# Fitting an antibody to an HNH domain-containing protein

The target is an HNH domain-containing protein from Aerococcaceae, or possibly one domain of it. Its binding site spans strands and loops, mixing nonpolar patches with charged side chains.

Target sequence: MKYSNPYYRKIKNTYPLLVSCQHCKQAIALYQKGGRGNLIKLQVPRIIEAEFDLTNLANALLCPNCQQQLGSLADYRGNPTYFLLRGMTHSKRIR

The binder is an antibody Fv with heavy (VH) and light (VL) variable domains, numbered sequentially along each chain.

Starting design: VH: EVQLVESGGGLVQPDGSLRLSCAVSGYSILDKDPYNWIRQTPGKGLEWVASVSPKGKTRYNPSVKGRITISRDGSKNTFYLQMNSLRAEDTAVYYCAKDEILNYSATFGVWGQGTLVTVSS VL: DIQLTQSPSSLSASVGDRVTITCRASKSIYFLEIYRLNWYQQKPGRAPKLLIYAASNLLSGVPSRFSGSGSGTDFTLTISSLQPEDFATYYCQQRLGLPITFGQGTKVEIK

Predicted starting complex, target first:
């Protein structure tokens, strides 16, 4: 299911990253990733598009396909952010 | 090899009820993939009816909401379609199908052979 | 709801013919850089069978004479040289939105 992101902010010096559920392989979001290293903090303003509800942020991020918990919502530097559970997501650079 | 076998179809009178079963072998219905019911008529073609996720989340086509319930029994590796208040337009072949994620998105990758439901006056 | 319209509804063709079937979505089904369109083949008395996923990817074991293409709202299934076993009904399906929807089907018959 497709959801618009009311928190969206265009962030410079980022590359698009496809985030998927590690358990079932379903695509979860397209994300503006900055820097190198693993994606741990899925900052909501950096989400380009998502298959989960961005208008009413749930405390648990669940895979929309298999319902496996992928992360939990918290504040990070004033932004709503899903802190990803280790090993529950996979990321692939697009372009 | 994953196999799906539907059963429970037959002739039923209008306003009647019927429960269909889909027995799954070769894969646990509690693992990672949702399971679905799809029905087919000459007039409406293929119509998705309902799905249930490994964690028990259900989704329904609005066309059947309130009359039809999908459920499952993990101990029997079987899921069900309970149909109530049946109407002539519910006459169809009912298939069960397992989702397969390919290229990050879902398909109906494995199907049963179907069971016929006939609602007669 | 996302409606899918296939064209033609039926066609007659001979063995060896090139066959093209179109599927048009009522809105774009491109999301997260993925085309959310699948193609199925169904023979009489049998369940549908997946042929093509994500618009253009051929399922393992499907003959290479089948191909898919498209973008946005317009998609095609092509059989480059029709074989006797390809006489069937073909359906497109979208997996972007709920309810999940199919095209009305295209029946390919022997001429």

All structures and effects here come from computational prediction rather than measurement. Each mutant is made from, and compared with, the working design, meaning the best so far.

## The VH loops near target His23

The short version for leucine in place of VH Lys32: likely worse binding. Both side chains rest against target His23 and Cys24, so this spot may prefer lysine's charged tip to pure hydrocarbon. Elsewhere, VH Ile101 reaches target Asn65, but VH Lys57 leaves target Gln67 and VL Leu96 loses its backbone hydrogen bond to target Met1. Lysine stays.

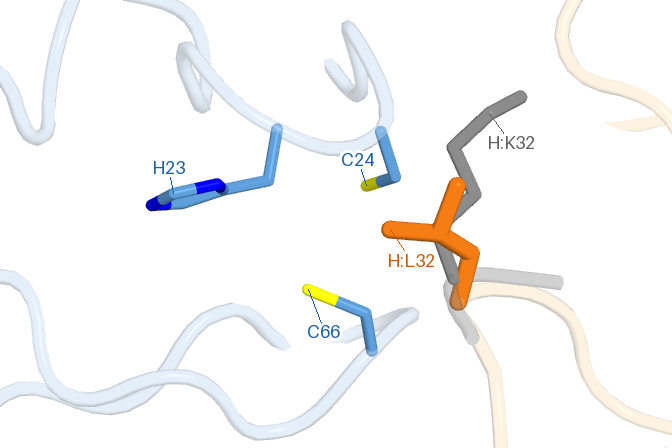
Leucine (orange) in place of VH Lys32 (gray), with target His23, Cys24 and Cys66 in blue. Here and below, any dashes link polar atoms that lie close in one sampled model; the description keeps to bonds found in a majority of the models.

## The target's strands and flanking loops

If histidine goes in place of VH Arg59, tyrosine in place of VL Phe31 and isoleucine in place of VL Leu96, the binder is predicted to bind far worse. Originally, Arg59 grazes target Pro64, Phe31 lies against target Lys2 and Glu49 through Glu51, and Leu96 bonds to target Met1. The mutant cannot be placed reliably, so its contacts offer no explanation, and it is dropped.

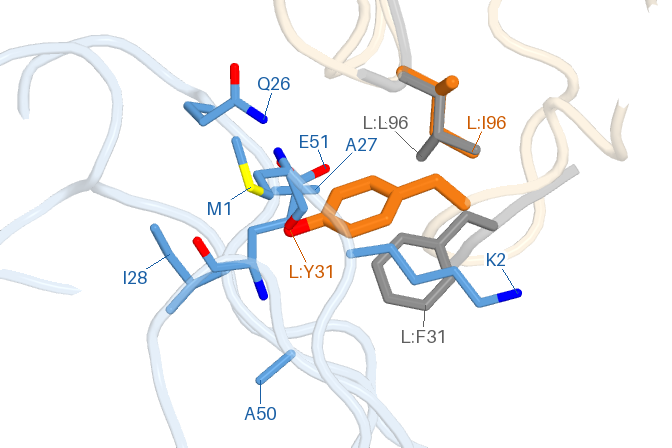
Tyrosine in place of VL Phe31 and isoleucine in place of VL Leu96, overlaid on the earlier pose near target Met1, Lys2 and Glu51.

Binding-wise, the mutant with glycine in place of VH Asp99, leucine in place of VH Ile101, threonine in place of VH Ser105 and valine in place of VL Leu98 is predicted to be impaired. Leu101 keeps target Lys25 and adds Gln26, and Val98 newly meets target Met1. However, Gly99 and Thr105 give up faint contacts, and VH Tyr104 loses its backbone hydrogen bond to target Ala27. That bond may matter more than the added packing. None of these swaps is kept.

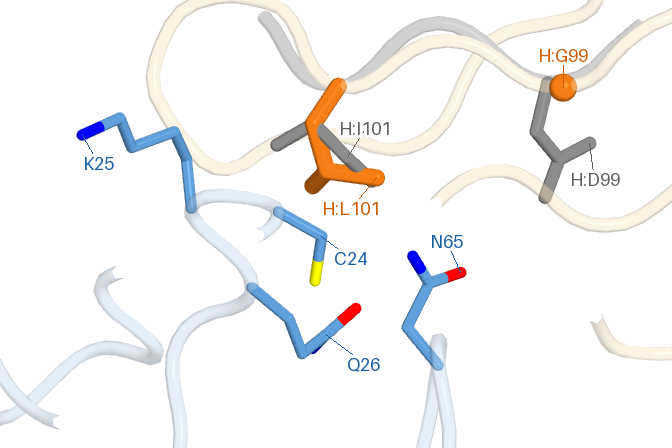
Leucine in place of VH Ile101 and glycine in place of VH Asp99, near target Lys25, Gln26 and Asn65.

Here's the takeaway for lysine in place of VL Leu32, asparagine in place of VL Glu33 and glutamine in place of VL Leu98: predicted binding deteriorates sharply. In the working design, Leu32 covers a patch including target Ala27, Ala29 and Leu30, Glu33 forms a salt bridge with target Arg95, and Leu98 makes no lasting contact. Burying lysine's charge in that nonpolar patch could be costly, though no dependable structure confirms this. The mutant is set aside.

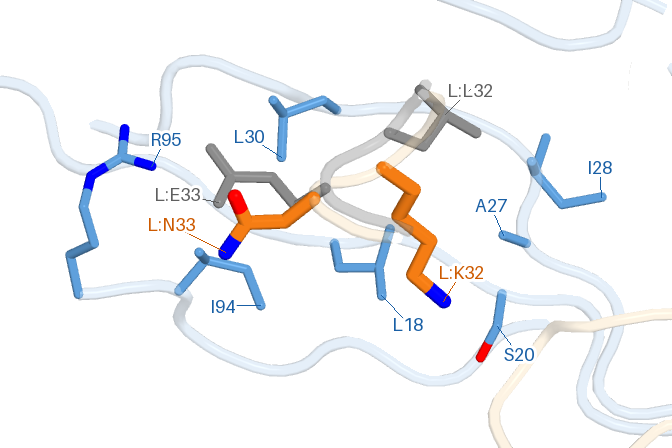
Lysine in place of VL Leu32 and asparagine in place of VL Glu33, overlaid on the earlier pose near target Ala27, Leu30 and Arg95.

With arginine in place of VH Ser53, tyrosine in place of VL Phe31 and lysine in place of VL Leu96, the antibody is expected to prove a far inferior binder. Ser53 skims target Asn65 and Gln67, where arginine may be too bulky. The tyrosine swap recurs in a large loss, but is not isolated. The new contacts are uncertain, and the working design stands.

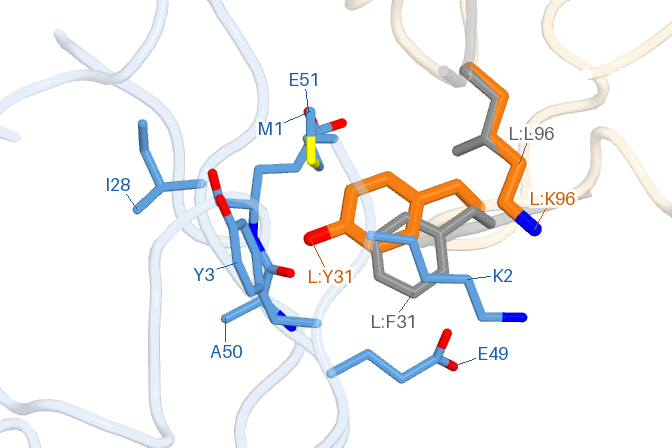
Tyrosine in place of VL Phe31 and lysine in place of VL Leu96, overlaid on the earlier pose near target Met1, Lys2 and Glu49.

The short version for glutamine in place of VH Asp31, valine in place of VH Pro34, threonine in place of VH Ser53 and histidine in place of VL Arg36: likely much worse binding. Gln31 and Thr53 preserve the old contacts, but Val34 only brushes target Asn65, where proline sat snugly. Histidine, shorter than arginine and mostly neutral, loses the salt bridge to target Glu51, a plausible contributor. VH Lys57 also leaves target Gln67, and VL Leu96 loses its bond to target Met1. Nothing carries forward.

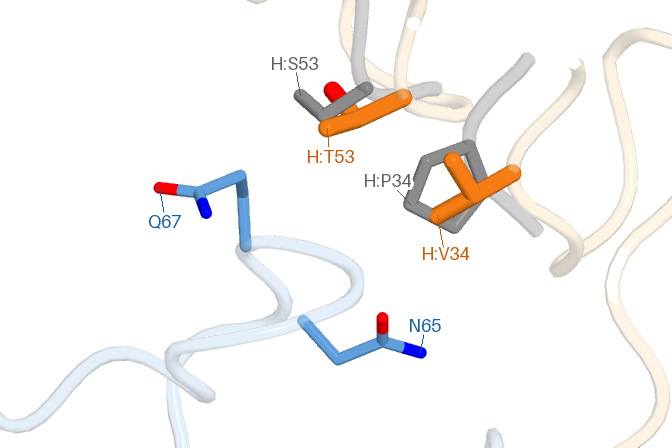
Threonine in place of VH Ser53 and valine in place of VH Pro34, beside target Asn65 and Gln67.

If serine goes in place of VH Asp31, aspartate in place of VH Pro34, methionine in place of VH Ile101 and proline in place of VL Glu33, the binder is expected to bind far worse. The original residues touch both sides of the site, including target His23, Asn65, Lys25 and Arg95. Removing one proline and adding another could reshape two binder loops, but there is no trustworthy pose to check. These swaps are discarded.

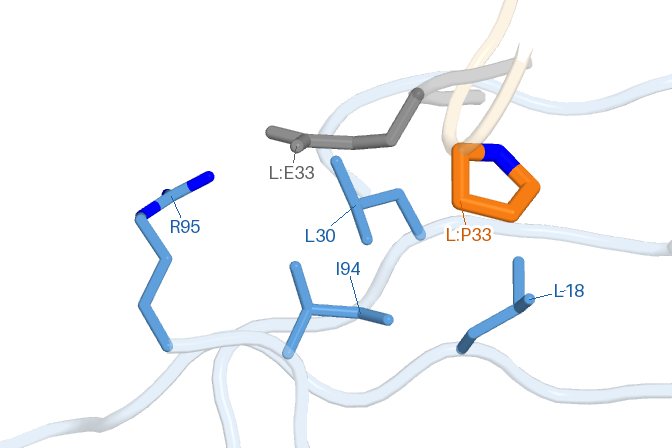
Proline in place of VL Glu33, overlaid on the earlier pose near target Leu30, Ile94 and Arg95.

Binding-wise, the mutant with glutamine in place of VH Lys32, proline in place of VH Ile101, glycine in place of VL Glu33 and arginine in place of VL Leu96 is severely impaired in the prediction. Proline may distort the loop facing target Lys25, and glycine has no side chain to lay against target Leu30 and Ile94. With the mutant's placement unresolved, both ideas remain guesses. The starting sequence is still the working design.

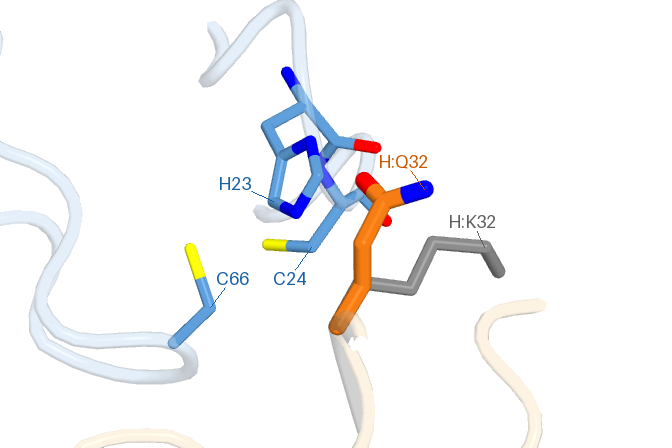
Glutamine in place of VH Lys32, overlaid on the earlier pose near target His23 and Cys24.

## Target Asn65 and the two ends of the target chain

Here's the takeaway for asparagine in place of VH Asp33: predicted binding holds about steady. Aspartate has no stable target contact, whereas asparagine, whose amide can donate as well as accept, hydrogen bonds to target Asn65. A new bond need not pay, perhaps because it replaces bonds to water. The working design is unchanged.

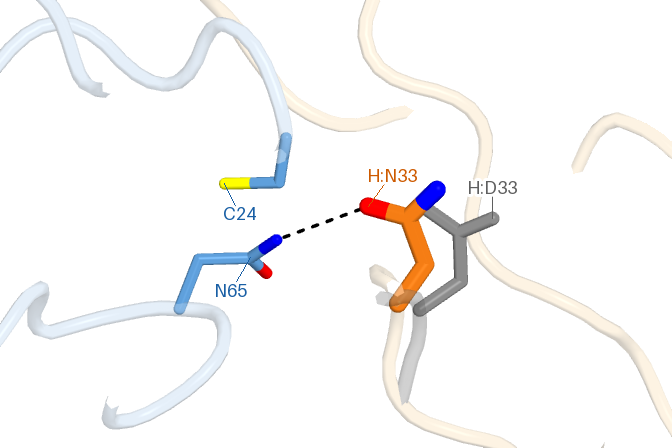
Asparagine in place of VH Asp33, beside target Cys24 and Asn65.

With tyrosine in place of VL Leu96, the antibody is expected to prove a roughly equivalent binder. The backbone hydrogen bond moves from target Met1 to Lys2, against which tyrosine also rests, and VL Leu32 picks up target Ile28. The exchange appears even, so leucine remains.

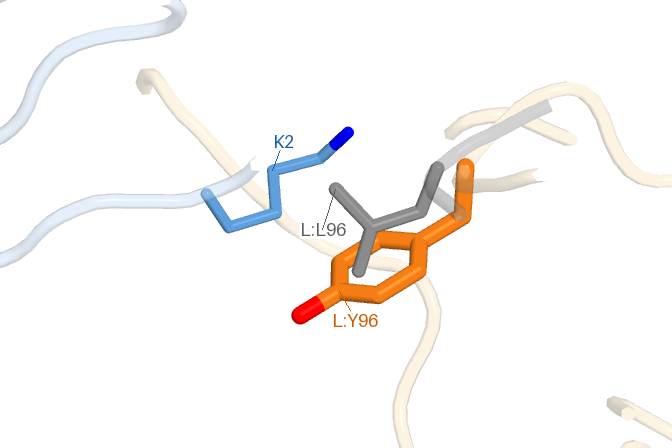
Tyrosine in place of VL Leu96, beside target Lys2.

The short version for arginine in place of VL Glu33: likely better binding. Arginine keeps the packing against target Leu30 and Ile94 but gives up the salt bridge to Arg95, which is evidently dispensable. Its longer hydrocarbon stem may suit those nonpolar neighbours, although the contacts do not explain the gain. This mutant becomes the working design.

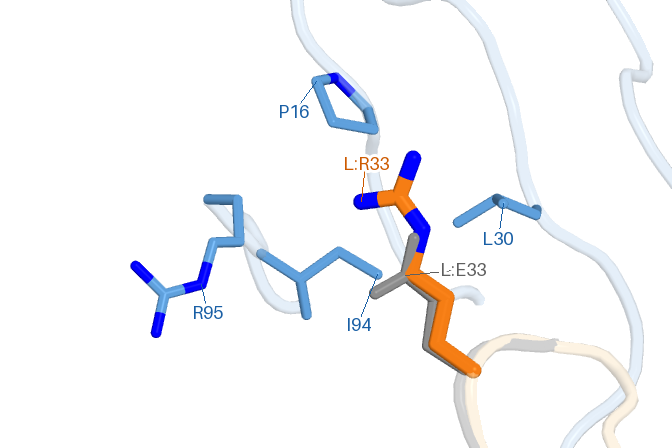
Arginine in place of VL Glu33, among target Pro16, Leu30, Ile94 and Arg95.

## Around target Glu51 and the Asn65 loop

If valine goes in place of VH Pro54, tyrosine in place of VH Lys55 and valine in place of VL Arg36, the binder is predicted to bind far worse. Pro54 and Lys55 normally sit against target Cys66 and Gln67, while Arg36 pairs with target Glu51. No reliable complex emerges, but valine cannot form that salt bridge, echoing the earlier histidine swap. The mutant is dropped.

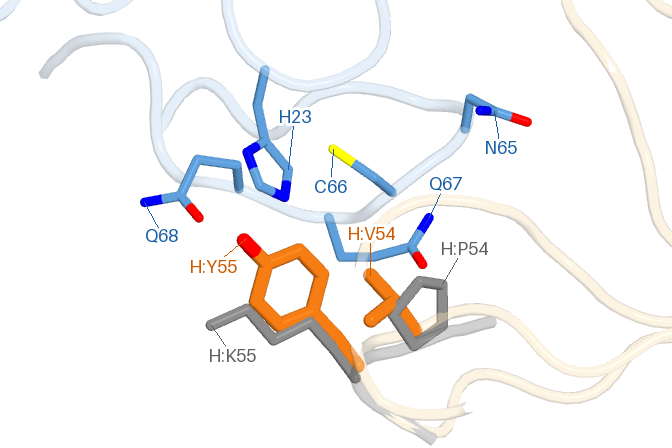
Tyrosine in place of VH Lys55 and valine in place of VH Pro54, overlaid on the earlier pose near target Cys66 and Gln67.

Binding-wise, the mutant with glycine in place of VH Asp31, asparagine in place of VH Asp33 and serine in place of VL Phe31 is predicted to be improved. By now Asp31 only grazes target His23, as does glycine. Asn33 again bonds to target Asn65, and Ser31 trades broad aromatic packing for a hydrogen bond to target Glu51. A small polar residue may suit that charged surface better than either ring tried, though no single swap can claim the gain. All three join the working design.

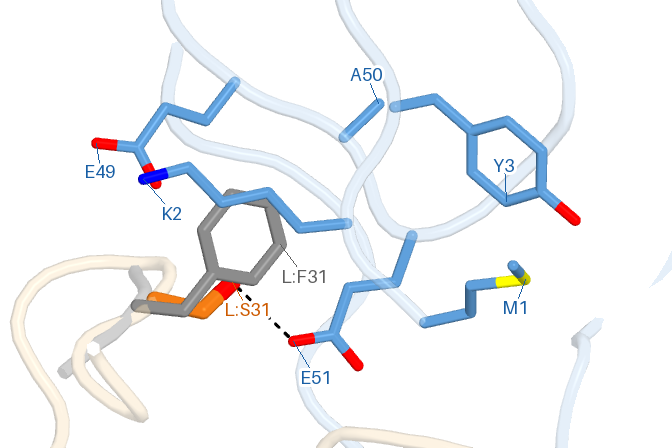
Serine in place of VL Phe31, near target Lys2, Glu49 and Glu51.

Here's the takeaway for tyrosine in place of VL Leu96 on this new background: modelled binding stays about level. Tyrosine retains the backbone bond to target Met1 and adds packing against Lys2, while VL Leu32 slips off target Leu30. These changes may offset each other, and the swap is not adopted here.

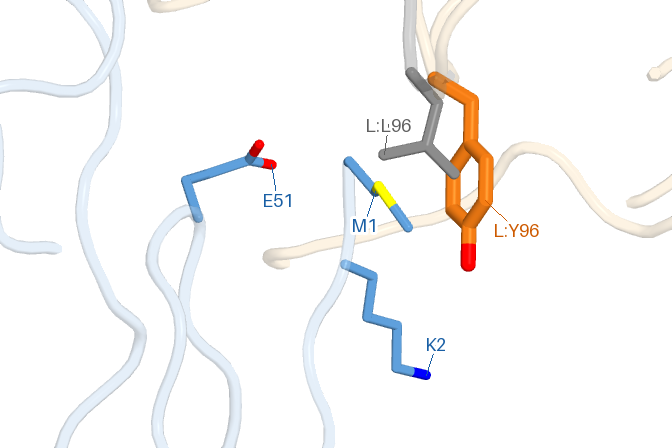
Tyrosine in place of VL Leu96, near target Met1, Lys2 and Glu51.

With proline in place of VH Ala106, alanine in place of VH Thr107, lysine in place of VL Arg36 and tyrosine in place of VL Leu96, the antibody is expected to prove a superior binder. Lys36 preserves the salt bridge to target Glu51, and Tyr96 keeps the backbone bond while resting against target Met1 and Lys2. Like their predecessors, Pro106 merely skims target Gln26 and Ala107 has no lasting contact.

Those VH swaps may reposition their loop, since VH Ile101 gains target Cys24 and Asn65, but their effect is not isolated. Meanwhile, VL Leu32 loses target Leu30 and VL Arg33 loses target Pro16. All four swaps are kept.

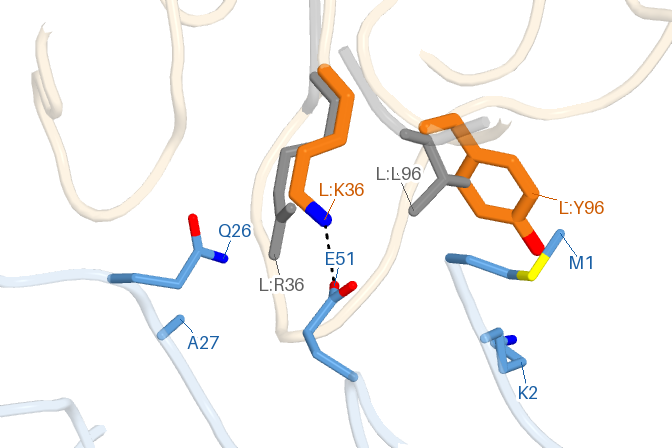
Tyrosine in place of VL Leu96 and lysine in place of VL Arg36, near target Met1, Lys2 and Glu51.

## The whole interface

This last mutant is the best overall, with a confidently modelled interface and far better predicted binding than the start.

Final design: VH: EVQLVESGGGLVQPDGSLRLSCAVSGYSILGKNPYNWIRQTPGKGLEWVASVSPKGKTRYNPSVKGRITISRDGSKNTFYLQMNSLRAEDTAVYYCAKDEILNYSPAFGVWGQGTLVTVSS VL: DIQLTQSPSSLSASVGDRVTITCRASKSIYSLRIYKLNWYQQKPGRAPKLLIYAASNLLSGVPSRFSGSGSGTDFTLTISSLQPEDFATYYCQQRYGLPITFGQGTKVEIK

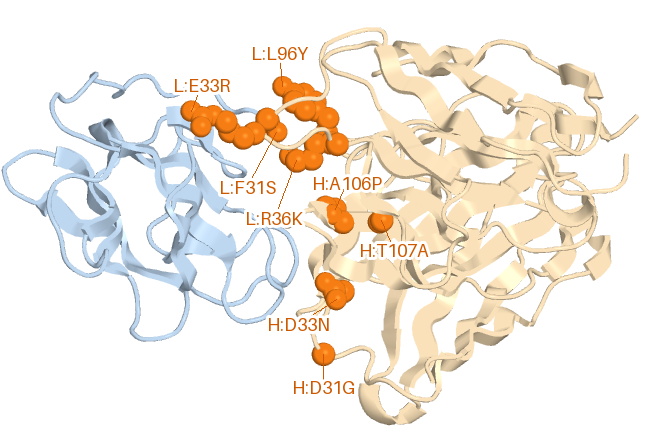
The final complex, with the target pale blue, the binder pale orange and side chains that differ from the start as orange spheres.

In VL, the predictions favor a positive side chain at 36 facing target Glu51, a nonpolar leucine at 32 over target Ala27 and Ala29, and arginine at 33 along target Leu30 and Ile94. That arginine is the only swap that helps on its own. Small, polar Ser31 and aromatic Tyr96, whose backbone bonds to target Met1, belong to favorable combinations.

In VH, they favor lysine over leucine at 32, nonpolar Ile101 against target Cys24 through Gln26, and Tyr104 with its packing against target Leu18 and backbone bond to Ala27. The amide of VH Asn33, compact Pro34 and Pro54, and long Lys55 and Lys57 line target Asn65 through Gln67.

The predictions argue against removing the positive charge at VL 36, introducing charge at VL 32, placing tyrosine at VL 31, or putting proline or glycine at VL 33. Each of these cautions comes from mutants with several swaps, so each remains an inference.